# Minibinder design against cellulose synthase

The target was cellulose synthase.

Target sequence: MSDLDAARRRSLAYFDSTHCASQWNDVLRFLLEELYVSGGEQDAGAFLRHIGARMASELTLPDQQTLEGLERTLNELWRARDWGWVSLTAGETRLTIEHGAYPVAGHSEAERARGARAASALLAGAYGVWLERQGGDSTVPLRVVTAEAGKPLEFVYAREEVAGH

Starting binder: MSEDEKYLERLLNPDVDDKKRYEHMVEEYGSEEAVKEKNRRKIEHLKSGLTLKDDIMKVIDPDFN

Predicted starting complex, target first:
Amino acid sequence: MSDLDAARRRSLAYFDSTHCASQWNDVLRFLLEELYVSGGEQDAGAFLRHIGARMASELTLPDQQTLEGLERTLNELWRARDWGWVSLTAGETRLTIEHGAYPVAGHSEAERARGARAASALLAGAYGVWLERQGGDSTVPLRVVTAEAGKPLEFVYAREEVAGH
Amino acid sequence: MSEDEKYLERLLNPDVDDKKRYEHMVEEYGSEEAVKEKNRRKIEHLKSGLTLKDDIMKVIDPDFN
Repeated sequence: MSDLDAARRRSLAYFDSTHCASQWNDVLRFLLEELYVSGGEQDAGAFLRHIGARMASELTLPDQQTLEGLERTLNELWRARDWGWVSLTAGETRLTIEHGAYPVAGHSEAERARGARAASALLAGAYGVWLERQGGDSTVPLRVVTAEAGKPLEFVYAREEVAGH
Repeated sequence: MSEDEKYLERLLNPDVDDKKRYEHMVEEYGSEEAVKEKNRRKIEHLKSGLTLKDDIMKVIDPDFN
């Protein structure tokens, strides 16, 4: 078996795990279209962030002693729901959250781009609540850095830049 | 062995259930070497003794460091 055949087989197996469930794909892609088109990008994002925060408020996590323990617990939750995986990285002034293999509704490039933005908004709300519950501060922003379909979402948890003083 | 140490060991030696995530990470980070380096850094961070509270406080409190 060539290296190319092995890589293709791995990609196909992964691709199966990232598809949005077929009974919900059409409902979600049209729902998101209405939300973004009728509500606009900012309001749609805020609404989805609120939905994510409510979800995390009900899906409580035990207090974790380490960042790796939080990552482990979150990955157990995501595996059970087929929502992919998360990787947490601590820096000197920030935490980075990467989330791959999240479900994306839609078929066209535009629909899938919107689906990725929607997932990023919802997960920003969820991660914000979970971080607050673990000792964070809700006034510290959790920013979406990358939200492209087919790539991991990236979030940064850090105080607002103090550039200029 | 703590649960966190067991988790990190599974990242280095994925079983059947972990292979999908591992393979996706290899694809997204570009190589198996990149994924192993990322996981090695997580092991170093766990061994540093920094707690989750420490990591969070560095972010939210400018005077913590």

All structures and binding outcomes described here were computed, not measured.

## Binder helices 1, 3 and 4

The first mutant changed binder Asp4 to Glu and Asp54 to Glu, and it was predicted to stick to the target more tightly. In helix 1, Asp4 had hydrogen-bonded to target Thr66 and formed a salt bridge with Arg72. The longer Glu kept the hydrogen bond and traded the bridge for packing against target Glu68 and Gly69. Position 54, in helix 4, made no lasting contact either way. Neither mutation could be credited alone, and both were carried forward.

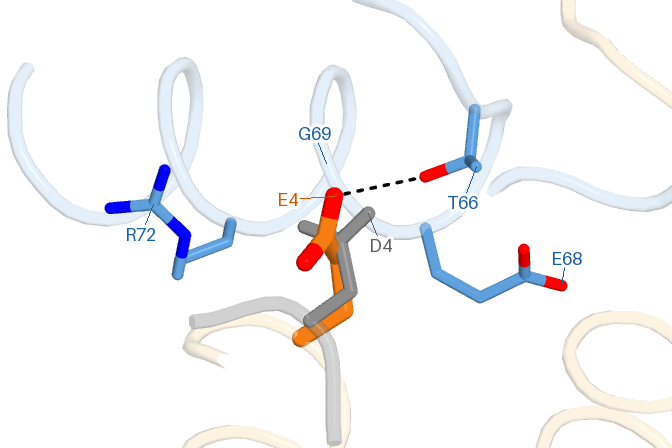
Asp4 to Glu near target Thr66, Glu68, Gly69 and Arg72, with the old side chain gray, the new one orange and target residues blue. Only one of the repeated predictions is pictured each time, with dashes for its possible hydrogen bonds; only those that persist from model to model count as bonds in the text.

Glu3 to Ala with Val59 to Lys was expected to lower affinity. Ala3 rested against target Arg72, which Glu had only grazed. In helix 4, Lys59 gained a hydrogen bond to the target Gly91 backbone but gave up Val's packing on Tyr157 and Ala158. A long, charged side chain may have fitted that patch less well.

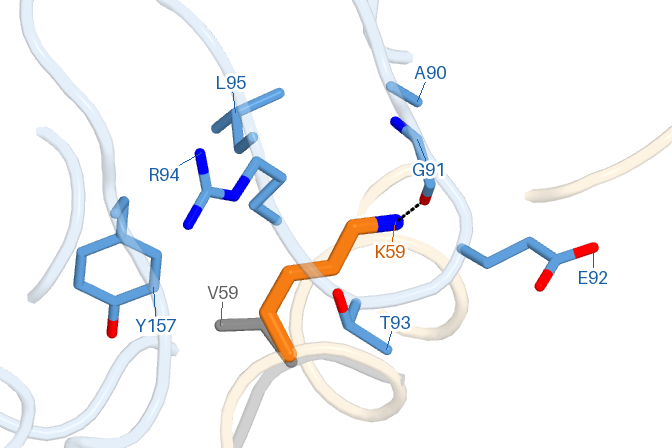
Val59 to Lys among target Gly91, Thr93, Arg94, Leu95 and Tyr157.

With Glu9 to Leu and Ile56 to Leu, the modelled grip neither tightened nor loosened, and the pair was not kept. Position 9 stayed clear of the target. Leu56 preserved Ile's packing on target Gln134 and Gly135 and added Tyr157, suggesting room for either hydrophobic shape.

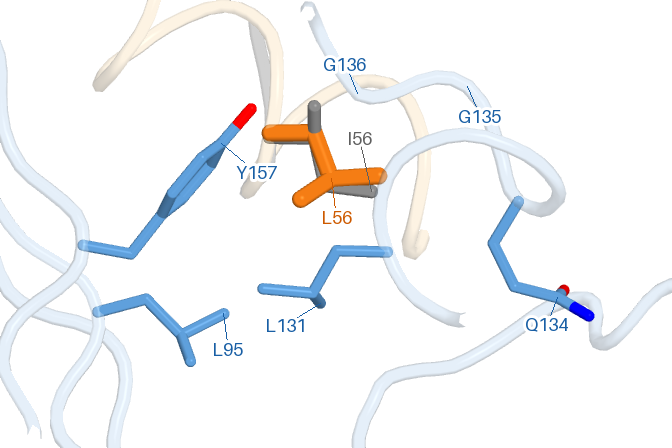
Ile56 to Leu beside target Gln134, Gly135 and Tyr157.

The binder was next altered by Lys42 to Arg and Val59 to Ile, which loosened its predicted grip. In helix 3, Arg42 kept the salt bridge to target Glu71 and the hydrogen bond to Ser87, but lost Lys's bond to the Leu88 backbone, perhaps because its broader tip fitted differently. Ile59 exchanged target Ala158 for Leu95. Either mutation could have been responsible.

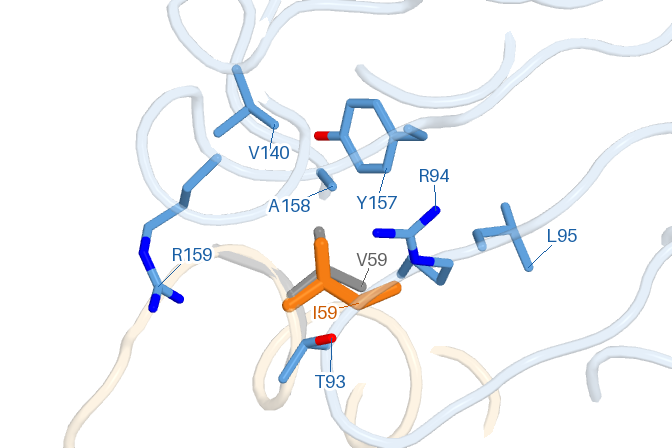
Val59 to Ile among target Thr93, Arg94, Leu95, Tyr157 and Ala158.

Tyr7 to Phe with Leu46 to Ala made the binder stick less tightly in the prediction. Tyr7 had packed on target Glu71 and Arg72 and hydrogen-bonded to Glu71 and Asn75; Phe, lacking the hydroxyl, held none of these contacts. In helix 3, the small Ala46 still met target Glu68 but no longer reached Thr66.

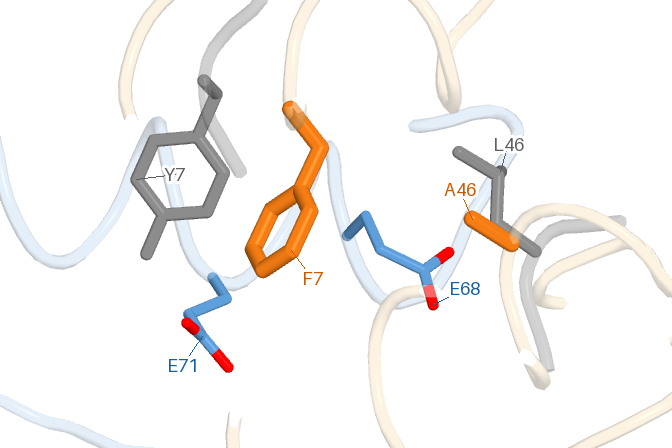
Tyr7 to Phe and Leu46 to Ala near target Glu68 and Glu71, with the old binder laid onto the new pose.

## The target's Trp85 face and Gln64 to Asn75 stretch

Glu3 to Leu with Arg21 to Gln was expected to leave affinity intact, and was not adopted. Leu3 packed on target Arg72. In helix 2, Gln21 retained Arg's contact with target Trp85, added Arg79 and hydrogen-bonded to the backbones of Asn75 and Gly84. Binder Asp17 meanwhile lost its salt bridge to target Arg79, possibly offsetting those gains.

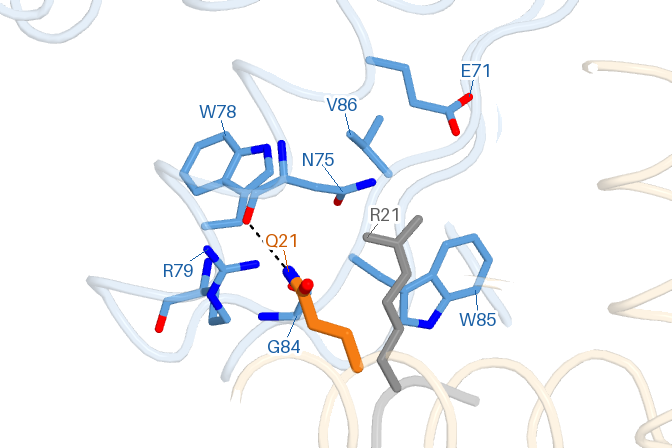
Arg21 to Gln near target Asn75, Arg79, Gly84 and Trp85.

Under Tyr7 to Asp and Leu52 to Glu, the computed grip loosened drastically. No reliable bound arrangement emerged, so the new contacts were unknown. In helix 4, Leu52 had nestled among target Gln64, Thr66, Leu67, Leu70 and Gln134, with a backbone hydrogen bond to Gln65. A charge was plausibly costly in that partly hydrophobic site, and Asp7 may also have been repelled by target Glu71.

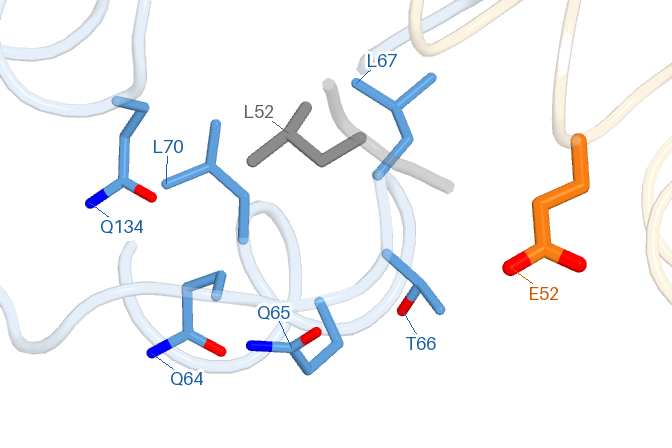
Leu52 to Glu among target Gln64, Thr66, Leu67, Leu70 and Gln134, with the mutant laid onto the earlier pose.

Another mutant combined Tyr7 to Phe with His24 to Glu, and its predicted grip tightened. In helix 2, Glu24 kept His's hydrogen bond to target Ser17 and its packing on Ala101, exchanging contacts with Ala13 and Tyr14 for Trp85. Phe7 only brushed target Glu71. Binder Glu4 lost its contacts, while Glu3 took up target Thr66 and a salt bridge to Arg72. Tyr7's hydrogen bonds were apparently dispensable, though neither mutation was tested alone. This became the best design so far.

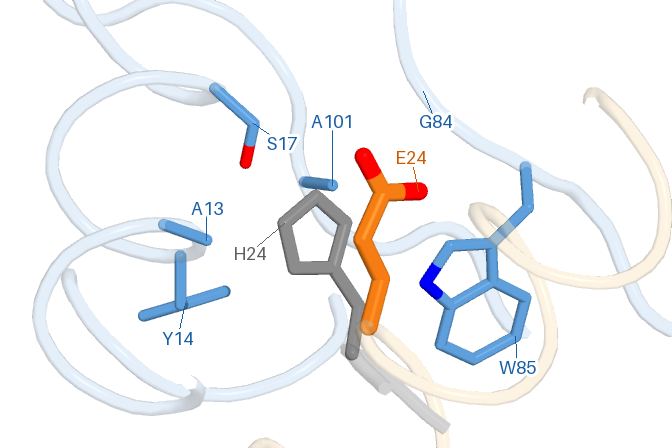
His24 to Glu near target Ala13, Tyr14, Ser17, Trp85 and Ala101.

Arg21 to Ile with Val35 to Phe was predicted to make the binder stick far less tightly. Ile21 still packed on target Trp85 and added Asn75, while position 35, in helix 3, had no stable target contact before or after. Binder Glu3 lost its contacts, but the interface hardly explained so large a drop. The bulky Phe may have disturbed the binder's own packing.

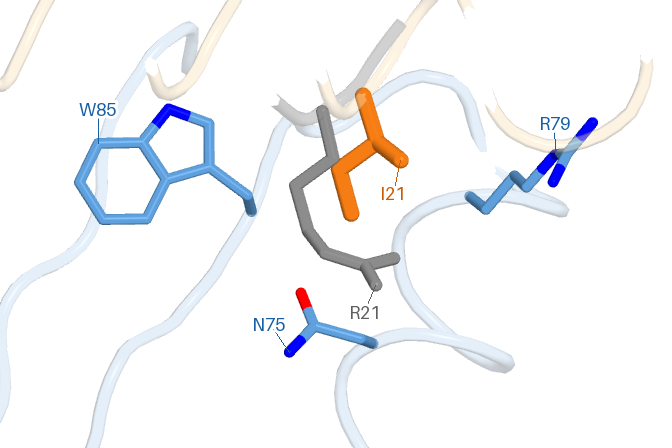
Arg21 to Ile near target Asn75, Arg79 and Trp85.

Phe7 to Tyr with Tyr29 to Asn was expected to lower affinity relative to the best design so far. Tyr7 regained its hydrogen bonds to target Glu71 and Asn75. In helix 2, however, Tyr29 had packed on target Trp85, Glu98 and Pro152 and hydrogen-bonded to Glu98, whereas Asn scarcely reached Trp85. The short amide probably could not replace the ring.

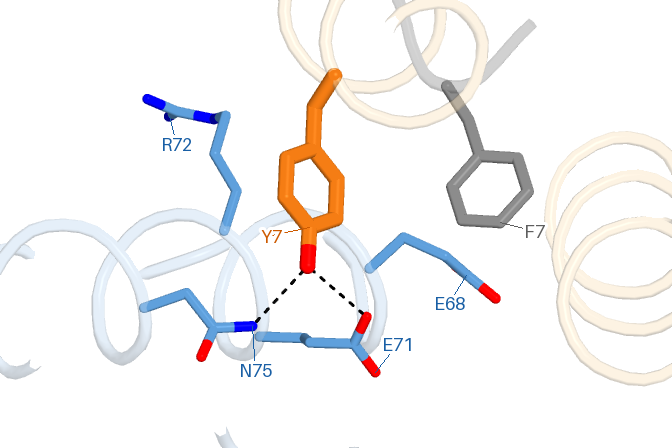
Phe7 to Tyr near target Glu68, Glu71, Arg72 and Asn75.

The modelled grip of the mutant carrying Phe7 to Tyr and Ile56 to Leu loosened. This time Tyr7 found no consistent partner, and binder Glu3 lost target Thr66 and Arg72. Leu56 again added target Tyr157. Since Leu56 had appeared harmless earlier, suspicion fell tentatively on Tyr7.

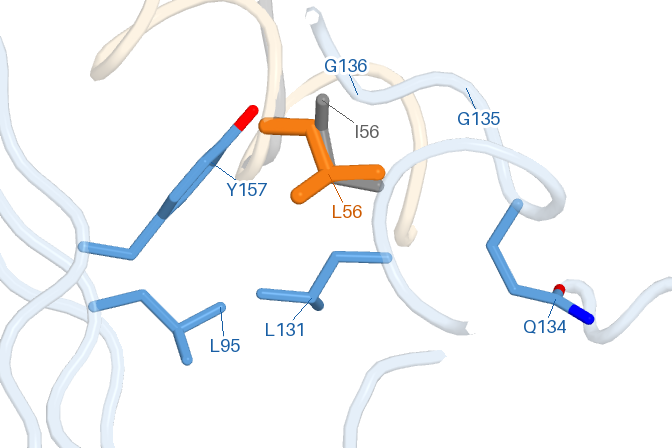
Ile56 to Leu near target Gln134, Gly135 and Tyr157.

The binder was then altered by Glu24 to Ala and Ile56 to Leu, and its computed grip was weakened. Ala24 could not hydrogen-bond to target Ser17 and only skimmed Trp85 and Ala101, which suggested a need for a longer, polar side chain. Leu56 packed as in the other mutants, although binder Val59 lost target Thr93 and Leu95.

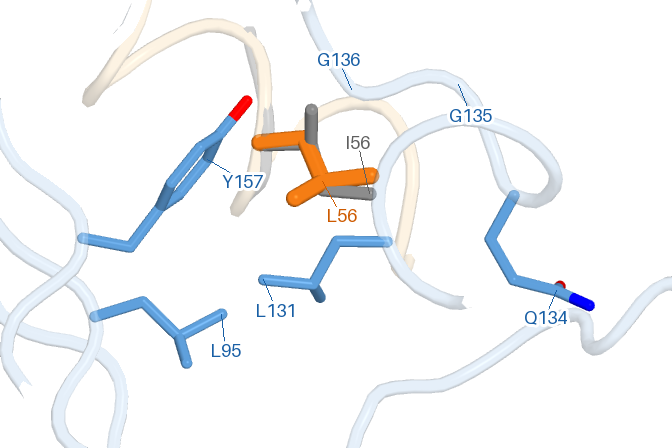
Ile56 to Leu with target Leu95, Gln134, Gly135 and Tyr157.

Phe7 to Tyr with Arg21 to Ile gave a binder predicted to stick less tightly. Tyr7 recovered its bonds to target Glu71 and Asn75, but binder Glu3 again lost Thr66 and Arg72. Ile21 packed on target Arg79 and Trp85. The decline was smaller than when Ile21 accompanied Phe35, hinting that Phe35 had added to that loss.

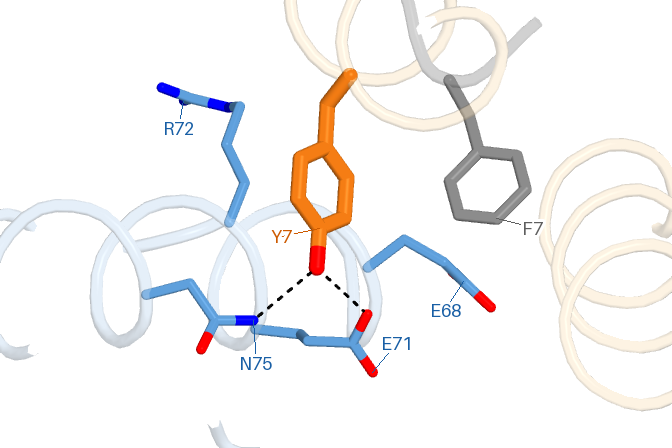
Phe7 to Tyr beside target Glu71, Arg72 and Asn75.

Tyr29 to Asn with Val35 to Phe was expected to lower affinity sharply. Asn29 again forfeited target Glu98 and Pro152 and made only glancing contact with Trp85. Phe35 remained off the interface. Both mutants containing it had now suffered large losses, consistent with an indirect effect on the binder's shape.

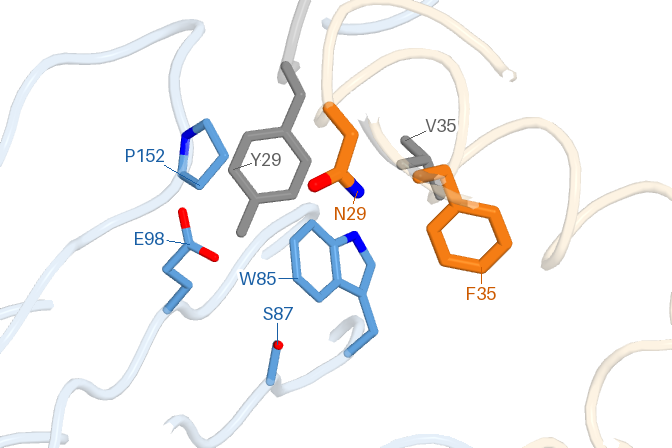
Tyr29 to Asn and Val35 to Phe, with target Trp85, Glu98 and Pro152.

With Glu28 to Ile and Tyr29 to Met, the predicted grip loosened greatly. In helix 2, Glu28 had hydrogen-bonded to target Tyr14, Trp85 and the Ala101 backbone. Ile, unable to form those bonds, kept only the packing on Tyr14 and Trp85, and Met29 retained none of Tyr's contacts. Hydrophobic bulk alone seemed insufficient here.

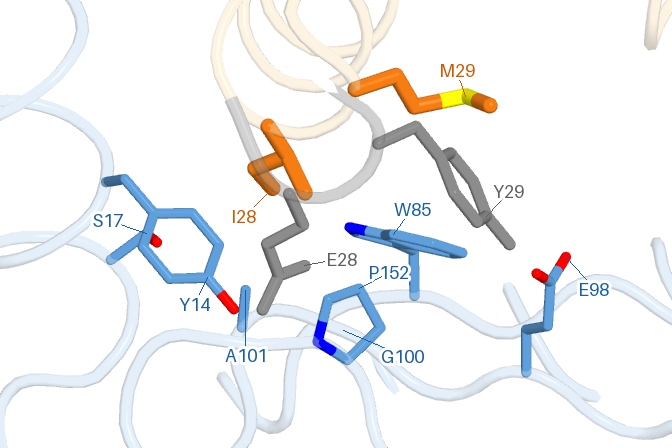
Glu28 to Ile and Tyr29 to Met near target Tyr14, Trp85, Glu98, Ala101 and Pro152.

## Around target Arg10, Asp137 and Glu68

Glu23 to Ser and Ile60 to Lys left the binder's modelled grip about as it was, and were not retained. In helix 2, Ser23 gave up a salt bridge to target Arg10. In helix 4, Lys60 left target Val140 and Tyr157, stayed against Asp137, added Gly136 and hydrogen-bonded to the Gly135 backbone. Both positions looked tolerant, unless their effects cancelled.

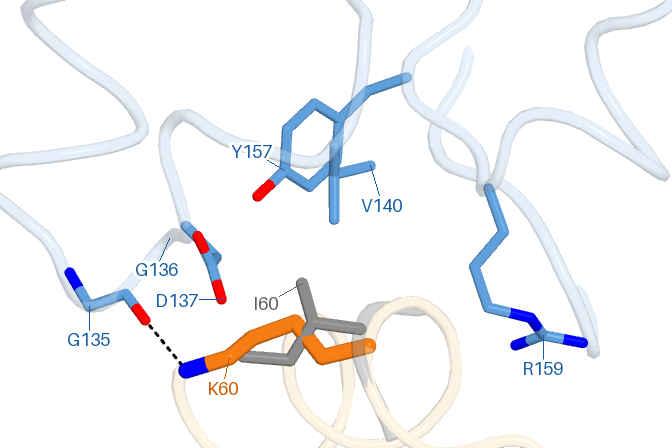
Ile60 to Lys near target Gly135, Gly136, Asp137, Val140 and Tyr157.

Met25 to Phe with His45 to Glu was predicted to make the binder stick much less tightly, and yielded no trustworthy bound model. In helix 2, Met25 had packed on target Trp85, where a rigid ring might crowd. In helix 3, His45 had packed against and hydrogen-bonded to target Glu68, which another acid might repel.

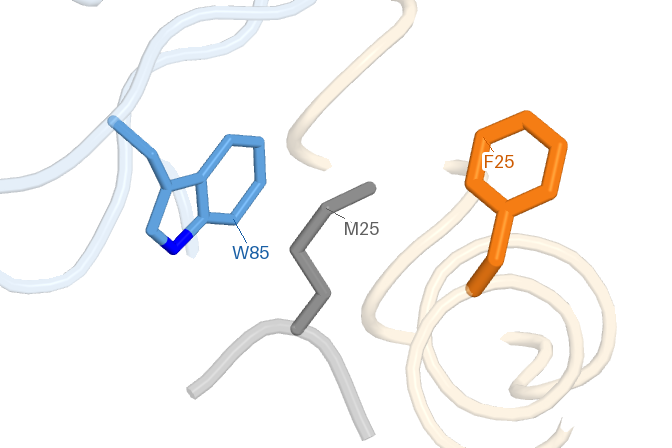
Met25 to Phe beside target Trp85, with the mutant laid onto the earlier pose.

Asp17 to Gln with His45 to Lys was expected to reduce affinity steeply. In helix 2, Gln17 largely lost Asp's packing on target Arg79. Lys45 formed a salt bridge with target Glu68 but lacked His's packing, and binder Glu23 lost target Arg10. With both charges at position 45 appearing in large losses, the ring's fit may have mattered more than charge, though neither was isolated.

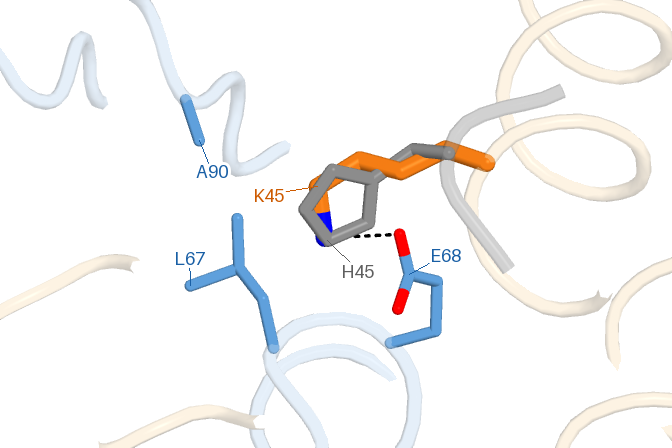
His45 to Lys near target Leu67, Glu68 and Ala90.

## The whole interface

The best design overall carried Asp4 to Glu, Tyr7 to Phe, His24 to Glu and Asp54 to Glu. It was predicted to bind more tightly than the starting binder, with a confidently modelled interface.

Final binder: MSEEEKFLERLLNPDVDDKKRYEEMVEEYGSEEAVKEKNRRKIEHLKSGLTLKEDIMKVIDPDFN

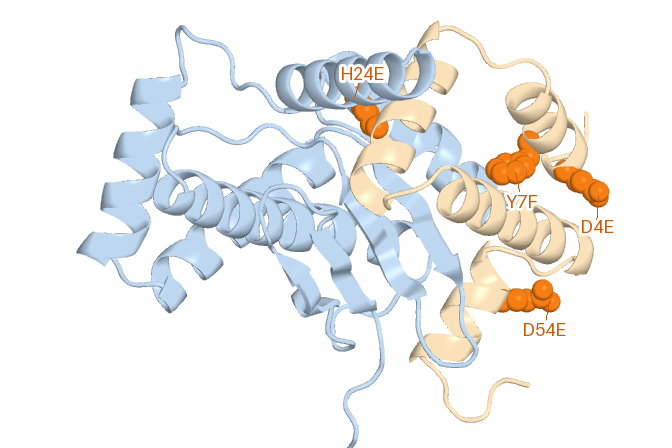
The final complex, with the target pale blue, the binder pale orange and side chains that differ from the start as orange spheres.

Because mutations came in pairs, preferences at single positions remained inferences. Around target Trp85, the predictions favored side chains that both packed and hydrogen-bonded: binder Glu24 toward Ser17, Glu28 toward Tyr14 and Trp85, and Tyr29 toward Glu98, with flexible Met25 alongside. In helix 3, they favored Lys42 at target Glu71 and Leu88, His45 at Glu68 and Leu46 at Thr66. In helix 4, they favored hydrophobic Leu52 against target Leu67 and Leu70, and compact Val59 against Tyr157 and Ala158. In helix 1, Phe7 with Glu3 bridging to target Arg72 was preferred once Glu24 was present.

Binder positions 9, 23 and 60 appeared more permissive, as did Gln at 21. The predictions argued against charge at binder positions 45 and 52, a bulky ring at 35, and replacing the hydrogen-bonding side chains at 24, 28 and 29 with short or nonpolar ones.